# Designing a minibinder against the acetolactate synthase small subunit

This site on the small subunit of bacterial acetolactate synthase poses a mixed chemical problem. A strand edge and the start of a helix offer backbone groups that need hydrogen-bond partners once water is displaced, while nonpolar side chains lie close by. A binder has to accommodate both kinds of surface with one fold.

Target sequence: MKEEYILTVYSENHIGLLTRITNVFTRRKTNIDSLTVSESALQGVFKFTIVVHCTDAMAKKLVSQIEKQIDVLKAFYHTNDEMIFQEIALYKVPIEPIYESDKIEQIVRRAGARILEITKDYVVIEKTGHKEDTQALFEELNEFKVMQFIRSGRVALMRDPIERLSEFLKERDAFLTSLD

Starting minibinder, 67 residues: MYPLTLEVDGEIVSVKAEDRDELEEILKELLKNAKSVALTPESNDELEELAKILDDLPGITIHFRRR

This is the structural model for those sequences.
């Protein structure tokens, strides 16, 4: 049974690792729906958040293969209800409809979105939420012919109050000694 | 395969390139001082191509979102 999984990967460096990680998914013929990489709360440790649609068995295999990559400290996979997550979307809409009615303002307010910028030619709207929410807002705004639409990758946190990486790092000391 | 719409540090940017070498030059220049970028590849192949271009950019937050 296929389901949406969030894979979390921690590494010491993302340079060169981005290509190696994405190749794992290509070899397994698993589409990456979203990938975000940034420095984590732990200095010198980078965090990848990767969204896929696959079986539990495949998610387990992907994590195992990712953990074999050089510079990867640890990888995890979780279902959506084990995680807190969001994405951000930006919408560029022509200015003319703003002059003609308050429909766009009403849509923005109802959707819990906000206006970031107004220029003589367009308005930029921002929405934070789940993919269904950002897509629904796009559908509503496209009545006015959205000029540009873009989404971030997903950002996600585990619901567990304890950072699992910190526990892993204590165990890693033995592993790194074997490499040094 | 370019025009490409991306977000750089909160700003929507459109890039037009005739081939991959030109796209790589434009992206590396555009992003050399950037803190974040979001890109919307249509396939894993396009994602891998963009990943190769971005692989050398230290310290930048990268978002790939499948269209």
């Amino acid at each position: 049974m296929k389901e949406e999984y969030i894979l979390t990967v921690y590494s010491e460096n993302h340079i060169g690792l981005l290509t190696r990680i994405t190749n794992v998914f290509t070899r397994r013929k698993t589409n990456i729906d979203s990938l975000t990489v940034s420095e984590s709360a732990l200095q010198g440790v980078f965090k990848f958040t990767i969204v896929v649609h696959c079986t539990d068995a495949m998610a387990k295999k992907l994590v195992s293969q990712i953990e074999k990559q050089i510079d990867v400290l640890k990888a995890f996979y979780h279902t959506n209800d084990e995680m807190i997550f969001q994405e951000i979307a930006l919408y560029k809409v022509p200015i003319e409809p703003i002059y003609e009615s308050d429909k766009i303002e009403q849509i923005v307010r109802r959707a819990g979105a906000r206006i970031l910028e107004i220029t003589k030619d367009y308005v930029v709207i921002e929405k934070t939420g789940h993919k269904e929410d950002t897509q629904a807002l796009f559908e509503e705004l496209n009545e006015f012919k959205v000029m540009q639409f873009i989404r971030s990758g997903r950002v996600a946190l585990m619901r567990d109050p304890i950072e699992r990486l910190s526990e892993f790092l204590k165990e890693r000391d033995a592993f790194l000694t074997s490499l040094d | 395969m370019y025009p490409l719409t991306l977000e750089v540090d909160g700003e929507i940017v459109s890039v037009k390139a005739e081939d991959r070498d030109e796209l790589e030059e434009i992206l590396k220049e555009l992003l050399k001082n950037a803190k974040s970028v979001a890109l919307t590849p249509e396939s894993n192949d396009e994602l891998e191509e963009l990943a190769k271009i971005l692989d050398d950019l230290p310290g930048i937050t990268i978002h790939f979102r499948r269209r």

All structures and binding changes here are computed predictions, and none has been checked by experiment.

In the starting model, binder strand 4 pairs with the target strand carrying L35 and V37. Binder helix 2 lies against the target helix carrying L18 and T22, and binder strands 1 and 2 reach target Q148 and I150. Each variant is made from the parent sequence, meaning the best design so far, and is compared with it. A mutation is carried forward only if it improves predicted binding.

## Helix 1 and strand 1

K28S shortens a lysine in binder helix 1 that has no persistent contact with the target. The K28S variant shows unchanged predicted binding. Serine makes no lasting contact either, so the position probably lies too far from the interface to matter. The starting design remains the parent sequence.

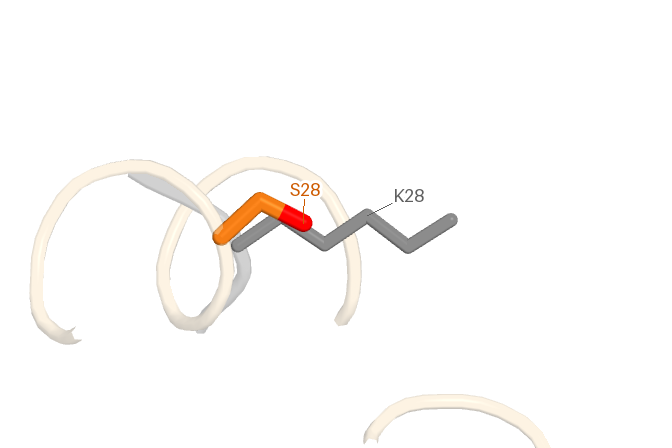
K28S, with the old side chain in gray and the new in orange; target residues, blue in these close-ups, are too distant to appear here. Each close-up shows one of several predicted models, with close polar atoms joined by dashes; only those that persist from model to model count as bonds in the text.

T5P puts proline into binder strand 1, where threonine grazes target Q148 and I150. For T5P, the computed verdict on binding is neutral. Proline keeps a faint contact with I150, which suggests that the threonine hydroxyl contributes little.

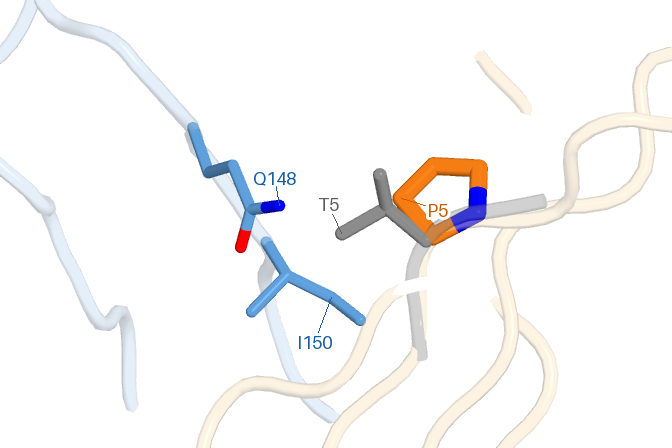
T5P beside target Q148 and I150.

T5M replaces the same lightly engaged threonine with a long, flexible side chain. Compared with the parent sequence, the binder carrying T5M shows a loss of predicted affinity. Methionine does settle against target Q148, but extra bulk beside a polar residue may cost more than it returns, a cost that compact threonine and proline would avoid.

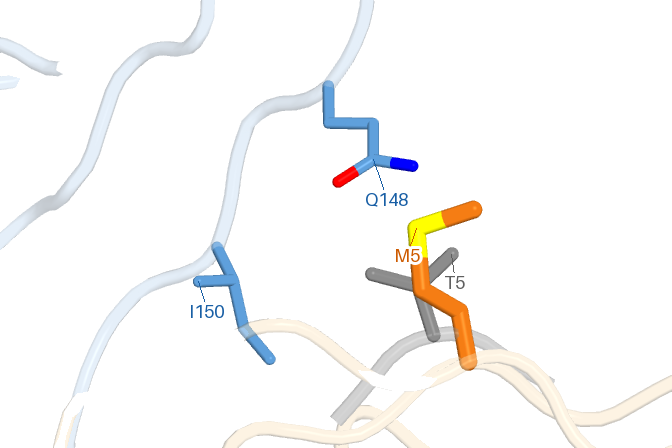
T5M beside target Q148 and I150.

## Helix 2, strand 4 and the loop between them

L47W enlarges a leucine in binder helix 2 that rests on target T22 and I32. With L47W, the binder is predicted to hold the target less tightly. Tryptophan keeps those contacts, reaches target S34 and L35, and hydrogen-bonds to T22, while binder R65 and R66 gain bonds to the target backbone. However, binder N44 loses its hydrogen bonds to the backbone of target T30 and I32, and binder T40 slips off target I150. The large ring may shift the helix enough to outweigh its new contacts.

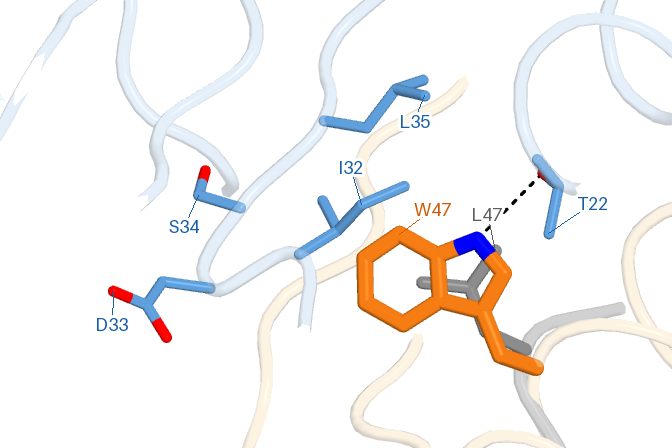
L47W among target T22, I32, D33, S34 and L35.

F64V changes a phenylalanine in binder strand 4 that lies against target L18 and L35 and pairs with the L35 backbone. With this mutation, the binder ends up binding far worse in the model. Valine keeps the L35 contacts and adds a backbone hydrogen bond to target S34, but no longer reaches L18. A short side chain branched at its beta carbon may fill this space poorly.

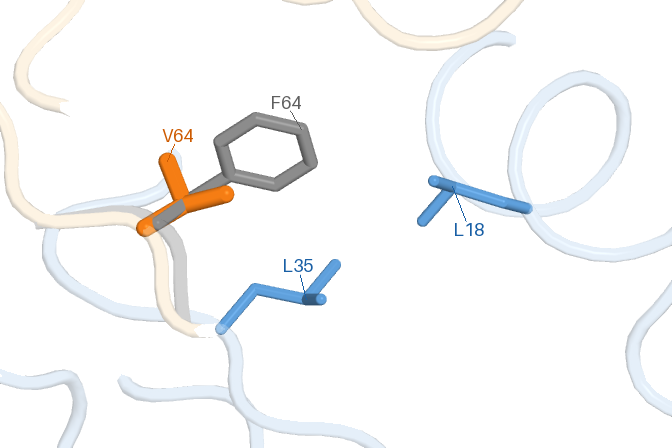
F64V with target L18 and L35.

L57T alters a binder loop leucine that only brushes target H14. The bottom line on L57T is that predicted binding is unaffected. Threonine brushes H14 in much the same way, as might be expected at the rim of an interface.

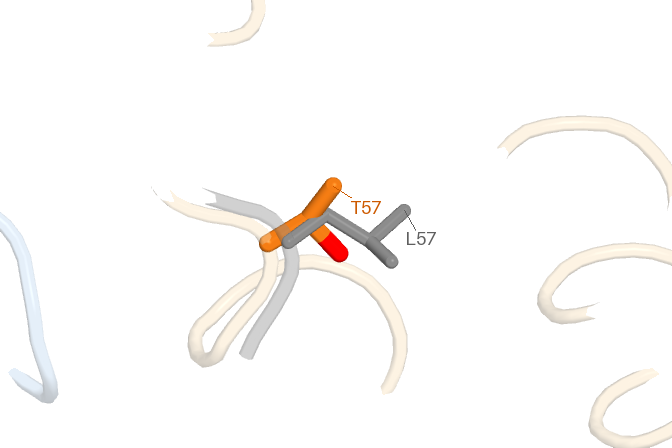
L57T, with no target residue near enough to draw.

E48V removes a negative charge from binder helix 2, where glutamate skims target T22, N23 and T26. The E48V variant shows essentially unchanged binding in the calculation. Valine rests on T22, while binder T40 and R66 lose their packing against target I150 and N31, respectively. The gain and losses may offset one another.

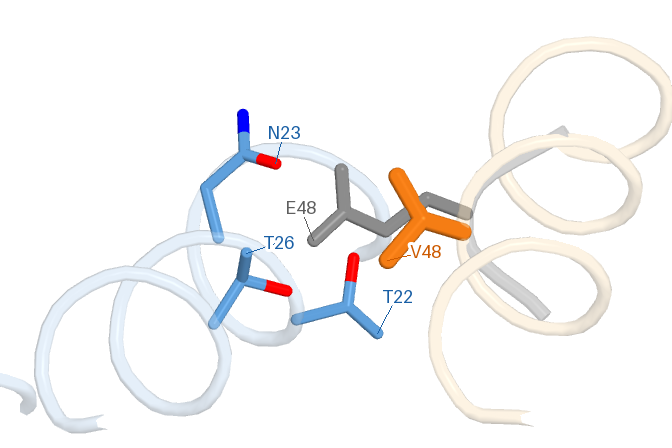
E48V facing target T22, N23 and T26.

D55Y replaces an aspartate in binder helix 2 that hydrogen-bonds to the backbone of target G16, L18 and T19, and to the T19 side chain. For D55Y, the predicted binding verdict is strongly unfavorable. The variant cannot be placed reliably on the target, so its contacts are unknown. A small carboxylate suits the exposed backbone NH groups at the start of a helix, and a bulky, neutral tyrosine probably cannot reproduce that cap.

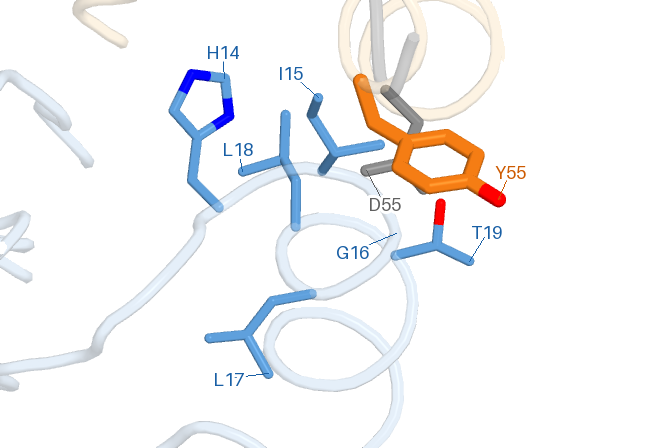
D55Y laid onto the pose of the parent sequence, beside target H14 through T19.

I60T puts a polar group into the binder loop before strand 4, where isoleucine makes only glancing contact with target H14 and V37. Relative to the parent sequence, the binder carrying I60T loses computed affinity. Threonine keeps both faint contacts, and binder T40 loses its packing on target I150. These changes do not clearly explain the result.

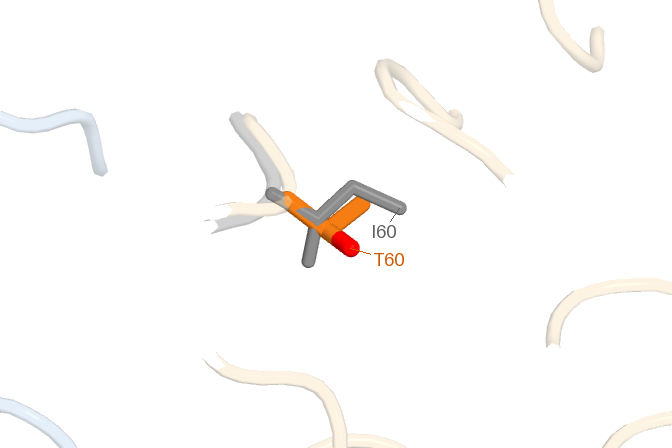
I60T, with no target residue within drawing distance.

H63Q changes a histidine in binder strand 4 that lies against target T36, S152 and G153, hydrogen-bonding to T36 and the G153 backbone. With H63Q, the binder is expected to bind much less tightly. Glutamine keeps the bond to G153 and adds one to S152, but loses the T36 bond and the packing on G153. Among other shifts, binder R65 comes near the like charge of target R154. The rigid histidine ring may bridge these target segments in a way that a flexible amide cannot.

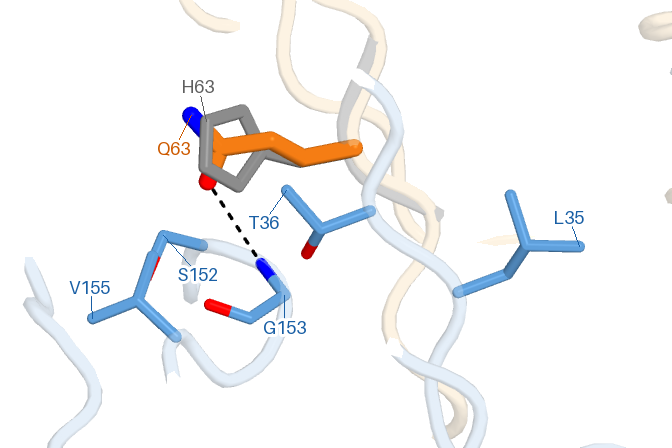
H63Q among target L35, T36, S152, G153 and V155.

P58G swaps a binder loop proline, in marginal contact with target I15, for flexible glycine. In this case the binder ends up with about the same predicted binding as before. Glycine grazes target H14 and I15, and the stiffness of proline seems dispensable here.

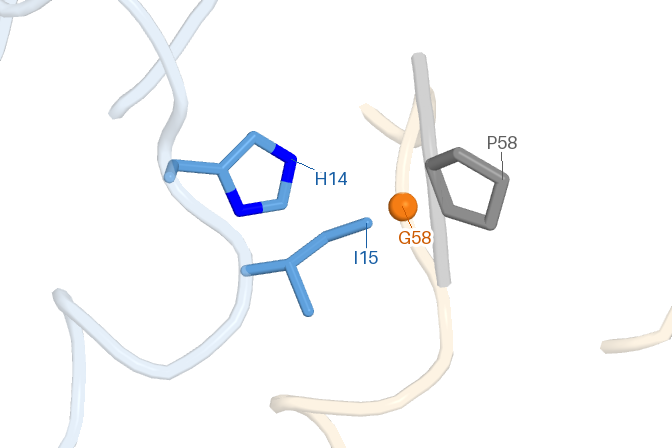
P58G near target H14 and I15.

E48K reverses the charge of the binder glutamate that skims target T22, N23 and T26. The bottom line on E48K is poorer predicted binding. Lysine gains a hydrogen bond to N23, and binder T40 loses its packing on target I150, as it does with E48V. Since valine is tolerated, the likelier problem is the positive charge or length of lysine rather than the missing carboxylate.

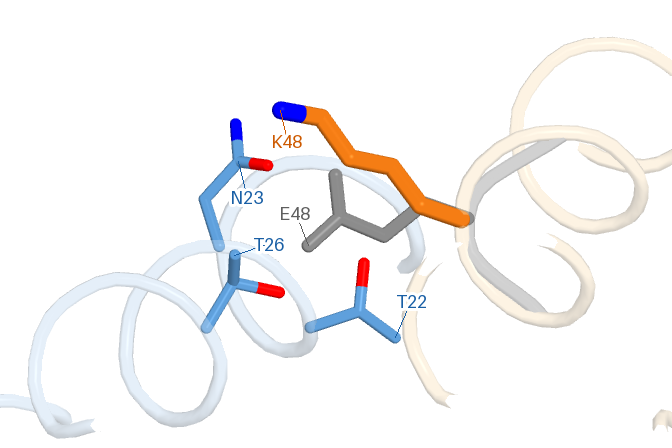
E48K facing target T22, N23 and T26.

F64T places a small polar residue in binder strand 4, where phenylalanine contacts target L18 and L35. The F64T variant shows greatly reduced binding in the prediction, and no dependable bound structure emerges. Threonine shares the short, branched shape of valine and brings a hydroxyl to nonpolar surroundings, either of which could be costly.

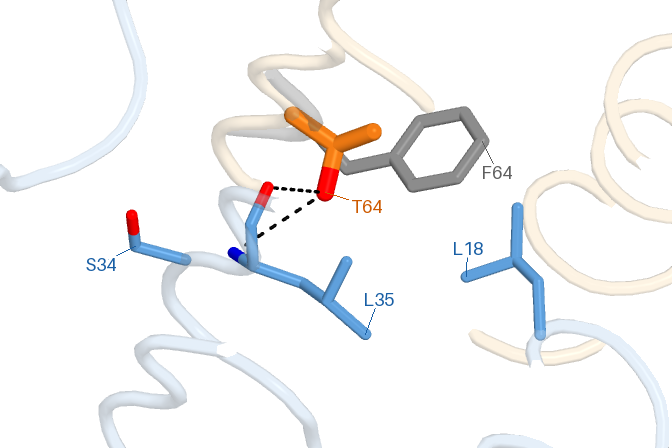
F64T with target L18, S34 and L35.

I60V trims a carbon from the binder loop isoleucine that grazes target H14 and V37. For I60V, the modelled binding verdict is unfavorable. Valine retains only the faint V37 contact, although binder R65 gains contacts with target D33 and S152. Because threonine also fares worse, the full isoleucine side chain may support the binder's own fold, which target contacts would not reveal.

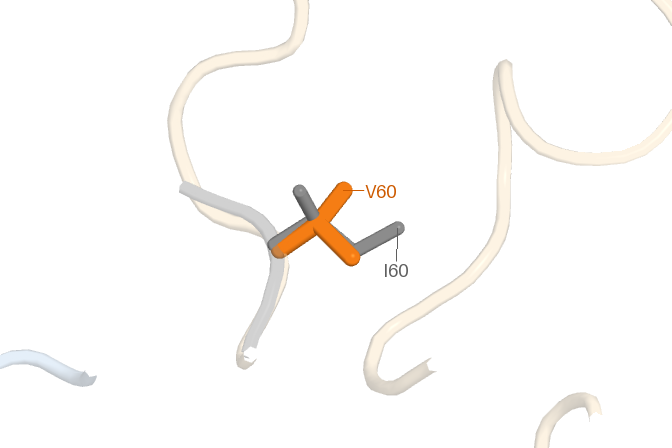
I60V, with no target residue close enough to show.

L57Q introduces an amide at the binder loop leucine that brushes target H14. Against the parent sequence, still the starting design, the binder carrying L57Q shows no clear change in predicted affinity. Glutamine has no sustained target contact. Together with L57T, this suggests that touching H14 from this position adds little.

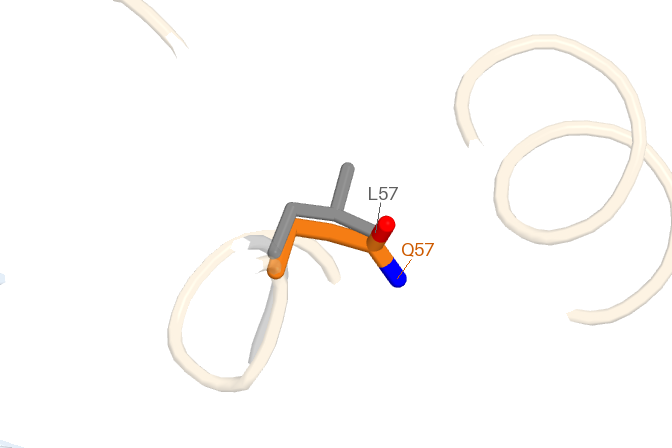
L57Q, with no target residue in drawing range.

F64L substitutes leucine for the binder phenylalanine that lies against target L18 and L35. With F64L, the binder is predicted to bind more tightly, and this variant becomes the parent sequence. Leucine preserves the backbone pairing with L35 but no longer packs steadily against either target leucine. Binder R65 gains packing on target S152, while binder T40 and R66 lose theirs on target I150 and N31.

The contacts alone do not explain the gain. Leucine may fit more easily than the aromatic ring while filling more space than valine or threonine. The packing of binder T40 on target I150 has now disappeared in better, neutral and worse variants, so its loss is a poor guide to the outcome.

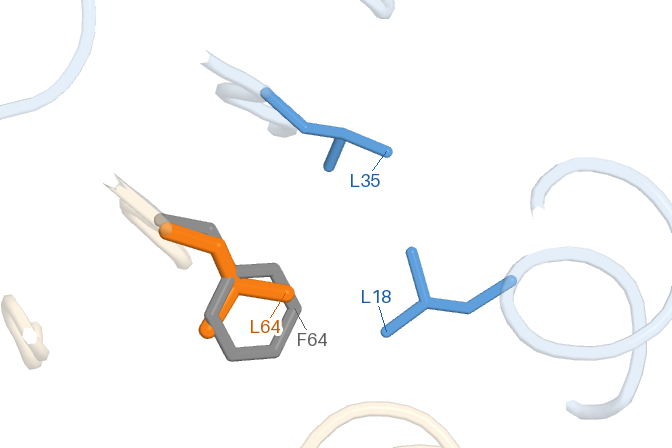
F64L with target L18 and L35.

## The loop before helix 2

T40D adds a negative charge to a binder loop where, in the F64L background, threonine only grazes target I150 and R151. The bottom line on T40D is improved predicted binding, making T40D/F64L the parent sequence. Aspartate lightly touches target F149 and I150, and binder D55 loses its packing on target T19. Longer-range attraction to target R151 is possible, but no salt bridge appears and the cause remains uncertain.

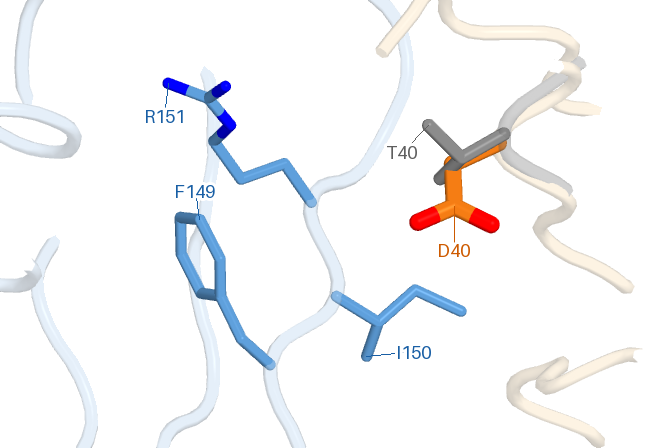
T40D near target F149, I150 and R151.

D40N converts that binder aspartate, in light contact with target F149 and I150, to its neutral amide. The D40N variant shows improved computed binding and is carried forward. Asparagine sits against target I150 and R151 and hydrogen-bonds to the R151 backbone. A negative charge is therefore not required. The shape shared by aspartate and asparagine may suit this loop better than threonine does, with the amide also able to donate a hydrogen bond.

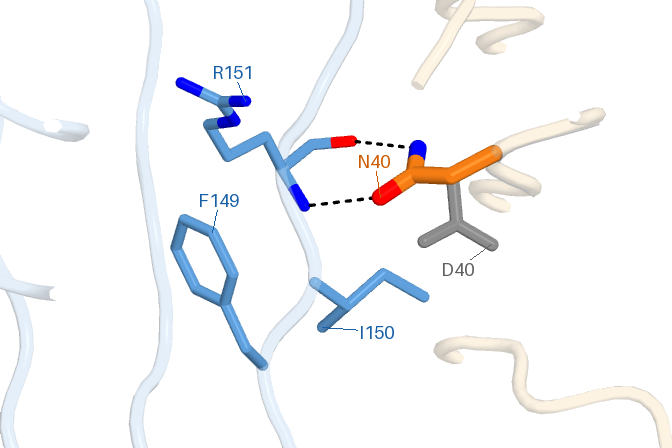
D40N near target F149, I150 and R151.

## The whole interface

The best design overall is T40N/F64L. It is predicted to bind far better than the starting design, and its interface is modelled with confidence.

Final sequence: MYPLTLEVDGEIVSVKAEDRDELEEILKELLKNAKSVALNPESNDELEELAKILDDLPGITIHLRRR

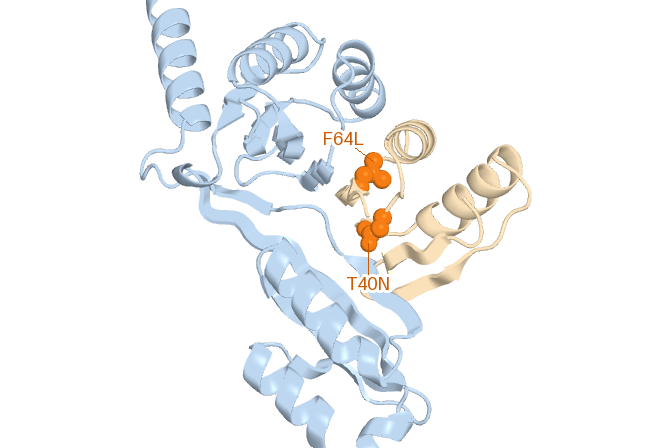
The final complex, with the target in pale blue, the binder in pale orange and the T40N/F64L side chains as orange spheres.

The predictions favor a binder that pairs its strand 4 backbone with target D33, L35 and V37, and caps the target helix at G16 through T19 with an aspartate at position 55. On the binder strand, they favor histidine at 63 to span target T36 and G153, and the medium-sized, nonpolar leucine at 64. In the binder loops, they favor asparagine at 40 to reach the target R151 backbone, and isoleucine at 60 despite its sparse contacts. The model also has binder I12 against target L90 and I150, and binder R65 in a salt bridge with target E87, though no variant tests either.

The predictions argue against short, beta-branched residues at binder position 64, large aromatics at 47 or 55, glutamine at 63, smaller residues at 60, methionine at 5 and lysine at 48. Binder positions 28, 57 and 58 tolerate the mutations tried. Across this site, an added contact does not by itself improve predicted binding, so each side chain is best judged by its fit and by the existing hydrogen bonds it preserves.